The target is an ImpA-related N-terminal family protein from Escherichia coli.

Target sequence: MASNANFISQFVMGGDPCTYKESGELQAEMSKLTHPARPDVDWRRVEKLSLALFRQNGVELQTQVCYVLAITRRQGLAGMADGLGSLDILLQRWADFWPVQVHSRISLLSWVTEKMQQALRTLDIQYQDSAADLPLCTASFRHRNHAATV

Starting nanobody, numbered sequentially like the target: QVQLVESGGGLVQAGGSLRLSCAASGRTYSLNAVGWFRQAQGKEREFVATIRLGDGSTYYTNSVKGRFTISRDDATNTVYLQMNSLKPEDTAIYYCAAQNDPFVESLDDPEYYNYWGQGTQVTVSS

Modelled complex:
Amino acid sequence: MASNANFISQFVMGGDPCTYKESGELQAEMSKLTHPARPDVDWRRVEKLSLALFRQNGVELQTQVCYVLAITRRQGLAGMADGLGSLDILLQRWADFWPVQVHSRISLLSWVTEKMQQALRTLDIQYQDSAADLPLCTASFRHRNHAATV
Amino acid sequence: QVQLVESGGGLVQAGGSLRLSCAASGRTYSLNAVGWFRQAQGKEREFVATIRLGDGSTYYTNSVKGRFTISRDDATNTVYLQMNSLKPEDTAIYYCAAQNDPFVESLDDPEYYNYWGQGTQVTVSS
């Protein structure tokens, strides 16, 4: 299991981040992925905003999935493995993580799965060196746009 | 993917009421928001109302506030638009639309909606 994924354990469980300015800035940056007519996402900024929210608010699923995608985009397969490991820790350690609504949790997990599948298409030719961790991730992403269980 | 089917359009006198339905099928767990847009003849498609599926929050364009209500039934994956006090200027083709990005701020912008129904005609006679 990725040892860098344990960094998430140093933070407390957070609630709804909506009152923090970093939440609005993060949402604005991430919305670029849906509207293709406009500029590239600044993945370093996404990572910075996510970490600021972890420190100020605590860890919650909405910011976590943004962080996972950002480190995947910046660090490739190694970032993906670390990110998915940190997401697994969140899901195991904090039964009551925000958002508490099942539909909201599924929407966020489905979204990150789709974005990771898109990222995998560009990373596929570099896969050979990380086979042990990536086959599980690849199988999970390859068969649906939205995971039934993650 | 996701399919959207509208129903409930028709001809109604001014002051009357109509309820539109939007039945969603397919990978509906992926959806973040479902809303209604309308297009009058010769005009651009415009935002009417939307509902976020996560927390049920709703948003309306100003011209329909107090007259239209958007709601949902999770058991049937159906979103409704209750239209009261209809006016001739409400005459348009009404489209159900859905989007699957939880980070989109602009729920009133049709460019952010991935899935669209075929539309249903609403005609309000004077």
């Amino acid at each position: 299991m990725a040892s860098n994924a344990n960094f998430i354990s140093q933070f407390v469980m957070g609630g709804d981040p909506c009152t923090y300015k970093e939440s609005g800035e993060l949402q604005a940056e991430m919305s670029k992925l849906t509207h293709p007519a406009r500029p590239d996402v600044d993945w370093r900024r996404v990572e910075k905003l996510s970490l600021a929210l972890f420190r100020q608010n605590g860890v919650e699923l909405q910011t976590q999935v943004c962080y996972v995608l950002a480190i995947t985009r910046r660090q490739g397969l190694a970032g993906m493995a670390d990110g998915l490991g940190s997401l697994d820790i969140l899901l195991q350690r904090w039964a009551d993580f925000w958002p508490v609504q099942v539909h909201s949790r599924i929407s966020l997990l489905s979204w990150v799965t789709e974005k990771m599948q898109q990222a995998l298409r560009t990373l596929d030719i570099q896969y050979q060196d990380s086979a042990a961790d990536l086959p599980l991730c690849t199988a999970s992403f390859r068969h649906r746009n939205h995971a039934a269980t993650v | 993917q996701v399919q959207l089917v509208e129903s409930g359009g028709g001809l109604v006198q001014a002051g009357g009421s109509l309820r539109l339905s939007c039945a969603a099928s397919g990978r509906t767990y992926s959806l973040n928001a479902v809303g209604w847009f309308r297009q009058a003849q010769g005009k651009e498609r415009e935002f009417v109302a939307t509902i976020r599926l996560g927390d049920g929050s709703t948003y309306y364009t100003n011209s329909v506030k107090g007259r239209f209500t958007i709601s949902r039934d999770d058991a049937t994956n159906t979103v409704y638009l209750q239209m009261n006090s209809l006016k001739p200027e409400d005459t348009a083709i009404y489209y159900c639309a859905a989007q699957n990005d939880p980070f989109v701020e602009s729920l009133d912008d049709p460019e952010y909606y991935n899935y669209w129904g075929q539309g249903t005609q609403v005609t309000v006679s004077s």

All structures and binding effects here are predictions and may be mistaken.

The first step makes P102T in the binder's CDR3, and the modelled interaction gets much weaker than in the baseline, the best design so far. P102 rests against the target's helical residues L108 and W111, while the threonine variant has no reliable docked position. Proline offers a nonpolar ring and restrains the backbone, and threonine probably gives up both advantages. P102 stays.

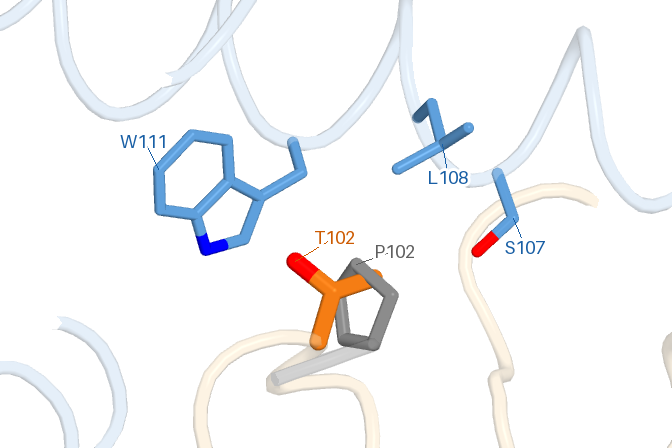
P102T placed on the baseline pose near the target's S107, L108 and W111, with the old side chain gray, the new one orange and target residues blue. Throughout, dashed lines are the polar contacts of just the one model drawn; a bond that most other predictions lack is treated as absent in the text.

Next, Y29S, G54S and D101V together are computed to be strongly unfavorable. In the baseline, Y29 of CDR1 leans on the target's I106, the backbone of G54 in CDR2 hydrogen-bonds to the target's Q101, and D101 of CDR3 hydrogen-bonds to the target's T34 and W111. The variant cannot be placed with confidence. Losing an aromatic ring, glycine's flexibility or a hydrogen-bond acceptor could each be responsible, and all three mutations are dropped.

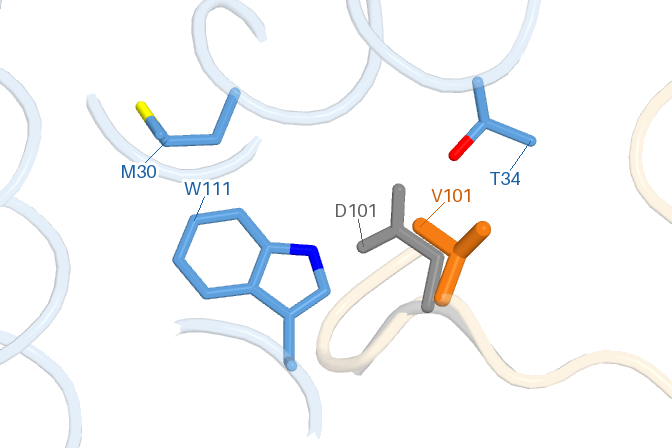
D101V placed on the baseline pose beside the target's M30, T34 and W111.

With Y112V in CDR3, the modelled interaction gets stronger. The tyrosine lies against the target's T34 and H35, whereas valine only grazes T34, and the binder's D101 loses its hydrogen bond to the target's W111. These losses do not explain the gain, though a smaller side chain may let the loop settle more comfortably. V112 enters the baseline.

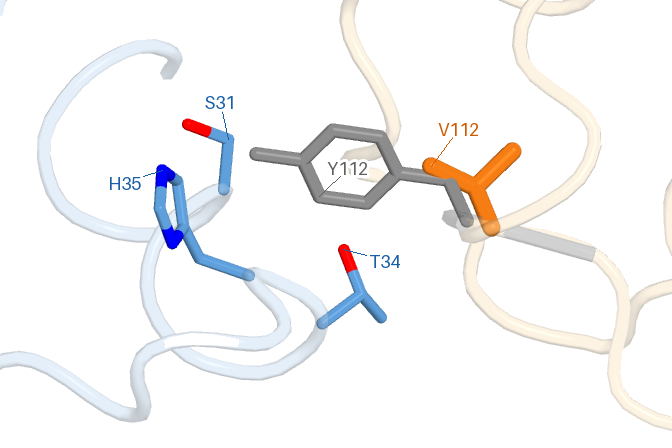
Y112V beside the target's S31, T34 and H35.

R52I, in CDR2, makes the modelled interaction much weaker. R52 has no lasting contact with the target, yet the isoleucine variant loses its well-defined pose. The contacts offer no explanation, and any effect is presumably indirect, through the surrounding binder residues. The baseline is unchanged.

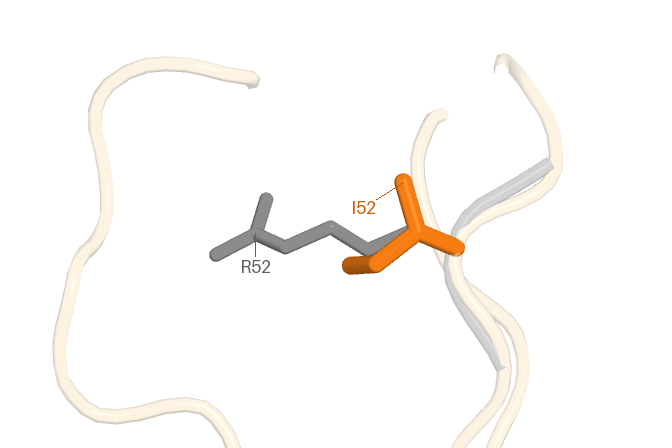
R52I placed on the baseline pose, with no target residue close enough to draw.

Combining Y29V, F103M and E105Y is computed to be highly unfavorable. The binder's Y29 covers the target's I106, and its E105 meets the target's S31. Between them in sequence, F103 of CDR3 nestles among the target's M30, Q62, V65, C66, L108 and W111, with its backbone hydrogen-bonded to Q27. No dependable pose remains. Exchanging that flat ring for flexible methionine is a plausible cause, but this step cannot separate the mutations, and none is kept.

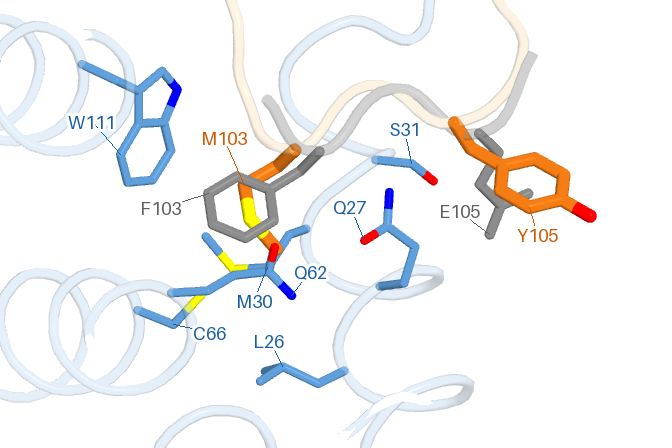
F103M and E105Y placed on the baseline pose near the target's Q27, M30, S31, Q62, C66 and W111.

When F103Q is made alone, the modelled interaction again weakens sharply. Phenylalanine fills the largely nonpolar pocket around the target's M30, V65 and W111, and with glutamine the docking becomes uncertain. An amide would be costly to bury there without hydrogen-bond partners, and it lacks the ring's broad packing surface. F103 is retained.

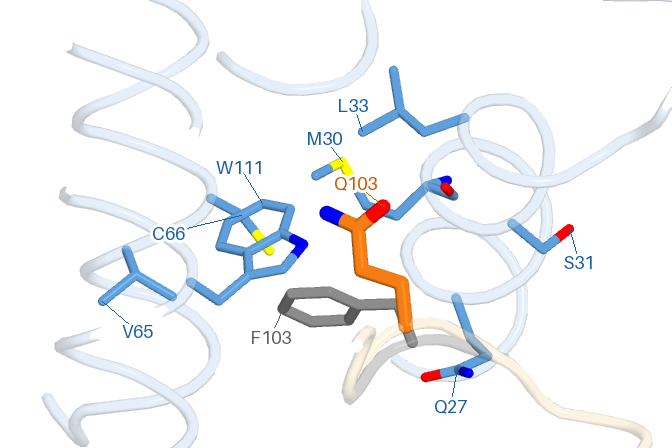
F103Q placed on the baseline pose near the target's M30, V65, C66 and W111.

The set N32H, S106N and D109N leaves the modelled interaction essentially unchanged. In CDR1, histidine brushes the target's S107 just as asparagine does. In CDR3, position 106 remains without a steady partner, while N109 picks up a faint contact with the target's P36. The binder's D101 also regains its hydrogen bond to the target's W111. These peripheral positions seem to tolerate polar exchanges, but the baseline stays as it is.

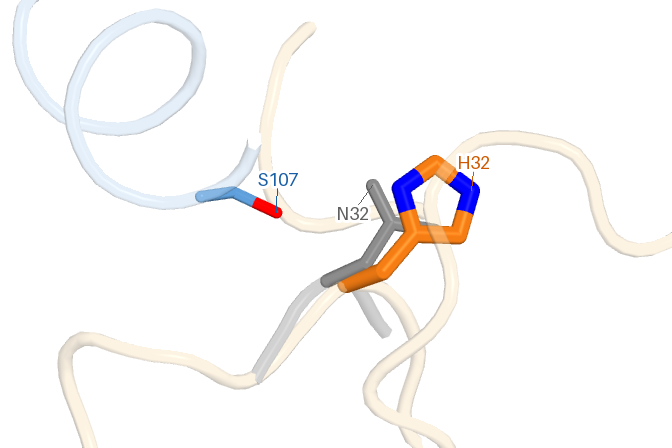
N32H beside the target's S107.

For S30Q, N32A and D55Y, the modelled interaction gets weaker. The two CDR1 positions keep their light contacts, 30 with the target's S107 and S110, and 32 with S107. In CDR2, D55 only skims the target's Q101, whereas tyrosine lies against the target's W98. The binder's D101 recovers its bond to the target's W111, but the binder's E111 leaves the target's P36. The added aromatic contact apparently fails to offset costs that cannot be assigned to one mutation. The set is discarded.

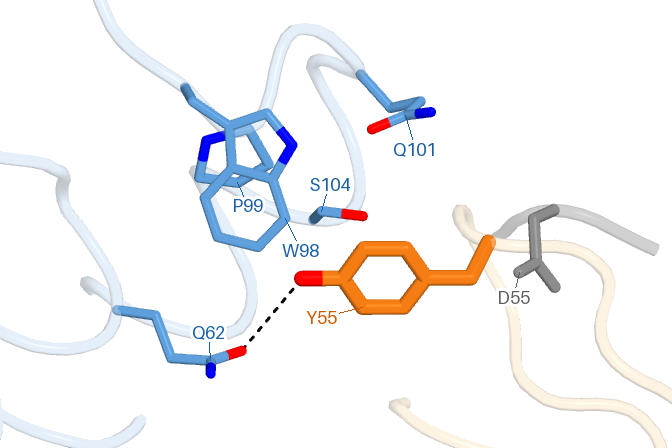
D55Y near the target's Q62, W98, P99, Q101 and S104.

The binder mutation F103H is computed to be very unfavorable. In place of phenylalanine's close fit against the target's M30, V65, C66 and W111, there is no trustworthy pose. Histidine is also a flat aromatic ring, but it is smaller and more polar. Taken with the glutamine result, this suggests that the pocket needs nonpolar bulk as well as shape. The baseline keeps F103.

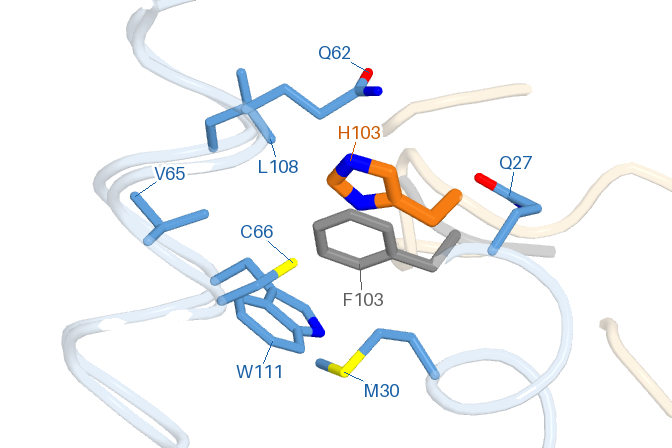
F103H placed on the baseline pose near the target's M30, Q62, V65, C66, L108 and W111.

V104W, at the neighboring CDR3 position, greatly weakens the modelled interaction. Valine sits against T34 on a target helix, while the tryptophan variant finds no convincing placement. The large indole may crowd that helix or shift the loop that carries the binder's F103. Valine remains.

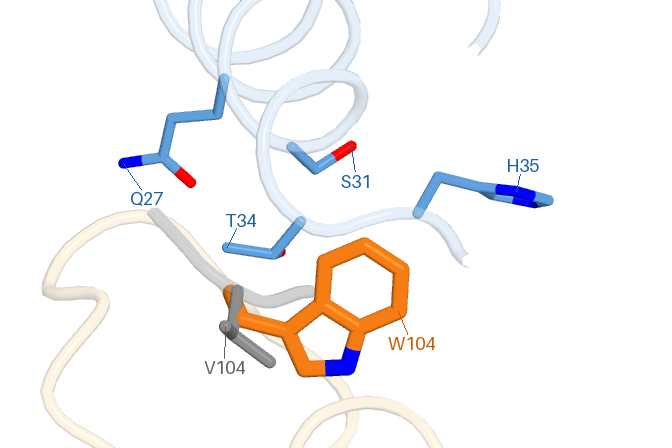
V104W near the target's Q27, S31, T34 and H35.

Making G54S, V104I and E105Q at once gives a much weaker modelled interaction. In the baseline, G54 lies lightly against the target's Q101, H103 and S104, while V104 meets the target's T34 and E105 its S31. The variant's pose is uncertain. Even a little extra bulk at binder position 54 or 104 might obstruct a close approach, although neither mutation is isolated here. None is carried forward.

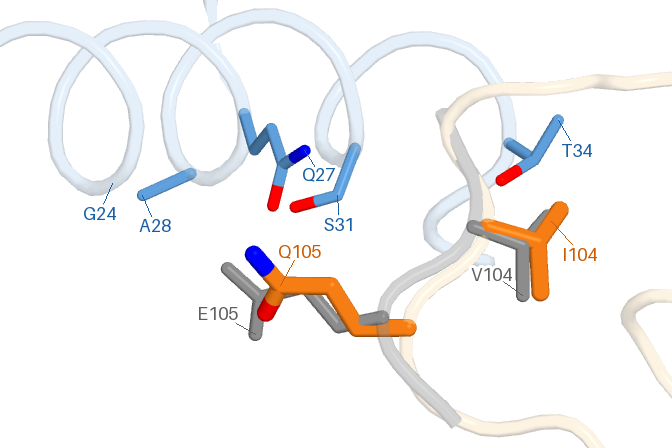
E105Q and V104I near the target's G24, Q27, A28, S31 and T34.

T28E, E105Q and S106N are jointly computed to be favorable. In CDR1, E28 just reaches the target's H103, where threonine has no steady contact. Q105 holds the target's S31 as glutamate does, and N106 still has no regular partner. The binder's D101 regains its bond to the target's W111, while its F103 loses contact with the target's L108. That bond also returns in variants that bring no gain, so it is unlikely to be the whole explanation. Moving a negative charge from CDR3 to CDR1 may help. All three mutations join the baseline, which suggests that E105Q alone is not behind the previous step's loss.

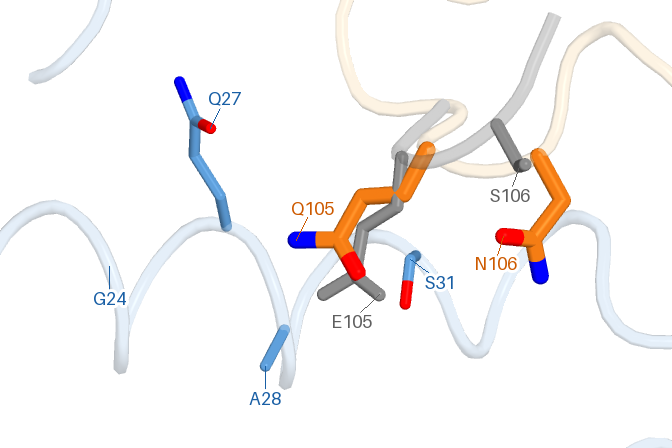
E105Q and S106N near the target's G24, Q27, A28 and S31.

S30G makes no appreciable difference to the modelled interaction. Serine and glycine at this CDR1 position both skim the target's S107 and S110, so the hydroxyl appears to contribute little. The baseline keeps serine.

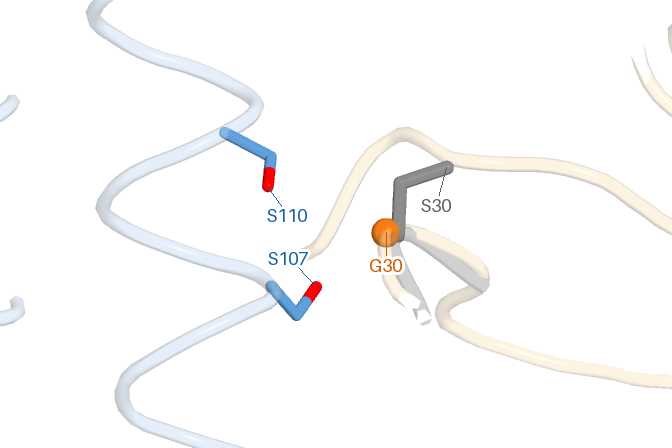
S30G beside the target's S107 and S110.

With N32H, R52I and D55E, the modelled interaction gets stronger. H32 keeps asparagine's light touch on the target's S107, and I52, like arginine, makes no steady target contact. The longer E55 just reaches the target's S104, whereas D55 in this baseline has no consistent partner. So small a change hardly explains the gain. R52I alone is strongly unfavorable in the earlier baseline, so its predicted effect evidently depends on the rest of the binder, perhaps including nearby positions 32 and 55. All three are adopted.

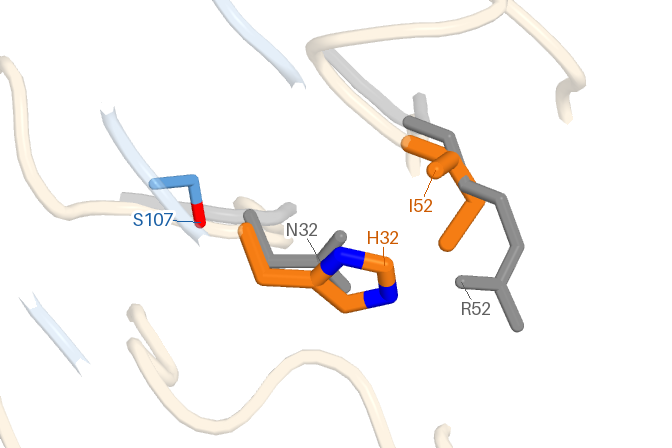
N32H and R52I, with the target's S107.

G54T, P102M and V104H together are computed to be strongly unfavorable. The baseline has G54 close to the target's Q101, H103 and S104, P102 against its L108 and W111, and V104 against its T34. The variant yields no credible pose. Each mutation enlarges a compact residue, and methionine also removes proline's backbone restraint, so crowding and a loosened loop are both possible. The mutations are not kept.

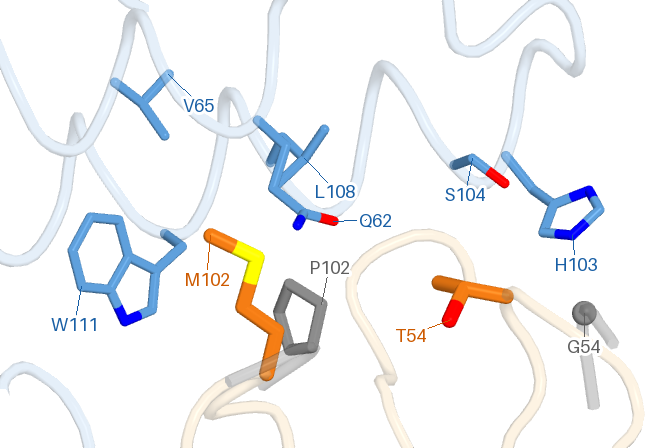
P102M and G54T placed on the baseline pose near the target's Q62, V65, H103, S104, L108 and W111.

The best design carries T28E, N32H, R52I, D55E, E105Q, S106N and Y112V. Its modelled interaction is much stronger than that of the starting nanobody, and its interface is predicted with confidence.

Final sequence: QVQLVESGGGLVQAGGSLRLSCAASGREYSLHAVGWFRQAQGKEREFVATIILGEGSTYYTNSVKGRFTISRDDATNTVYLQMNSLKPEDTAIYYCAAQNDPFVQNLDDPEVYNYWGQGTQVTVSS

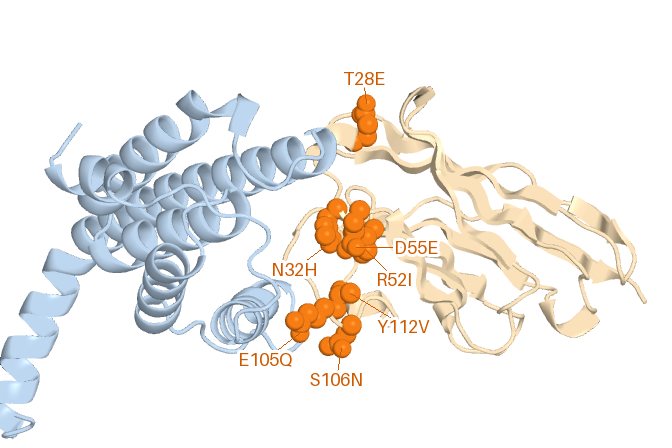
The final complex, with the target pale blue, the binder pale orange and side chains that differ from the start as orange spheres.

The predictions favor a binder that preserves CDR3 positions 101 to 104. D101 supplies a hydrogen-bond acceptor for the target's W111, and P102 a rigid nonpolar ring against L108 and W111. F103 fills the target pocket lined by M30, Q62, V65, C66 and W111, while compact V104 fits against T34. On the flanks, the binder's Q105 meets the target's S31, and its E111 and V112 meet the target's P36, with valine preferred to tyrosine at 112.

Further support in the final model comes from the binder's Y29 on the target's I106 and its L53 on the target's H103. The backbones of the binder's S30 and L31 hydrogen-bond to the target's S107 and H103, respectively. The target's E114 takes a salt bridge from the binder's R27 and a hydrogen bond from its N100.

The predictions argue against polar replacements for the binder's F103, losing proline at 102 and bulk at 104. Y29, G54 and D101 also look worth keeping, although they are only changed alongside other mutations. There is more freedom at binder positions 28, 30, 32, 55, 105 and 106, mainly for small or polar side chains, while isoleucine at 52 is favored only together with the final design's other mutations.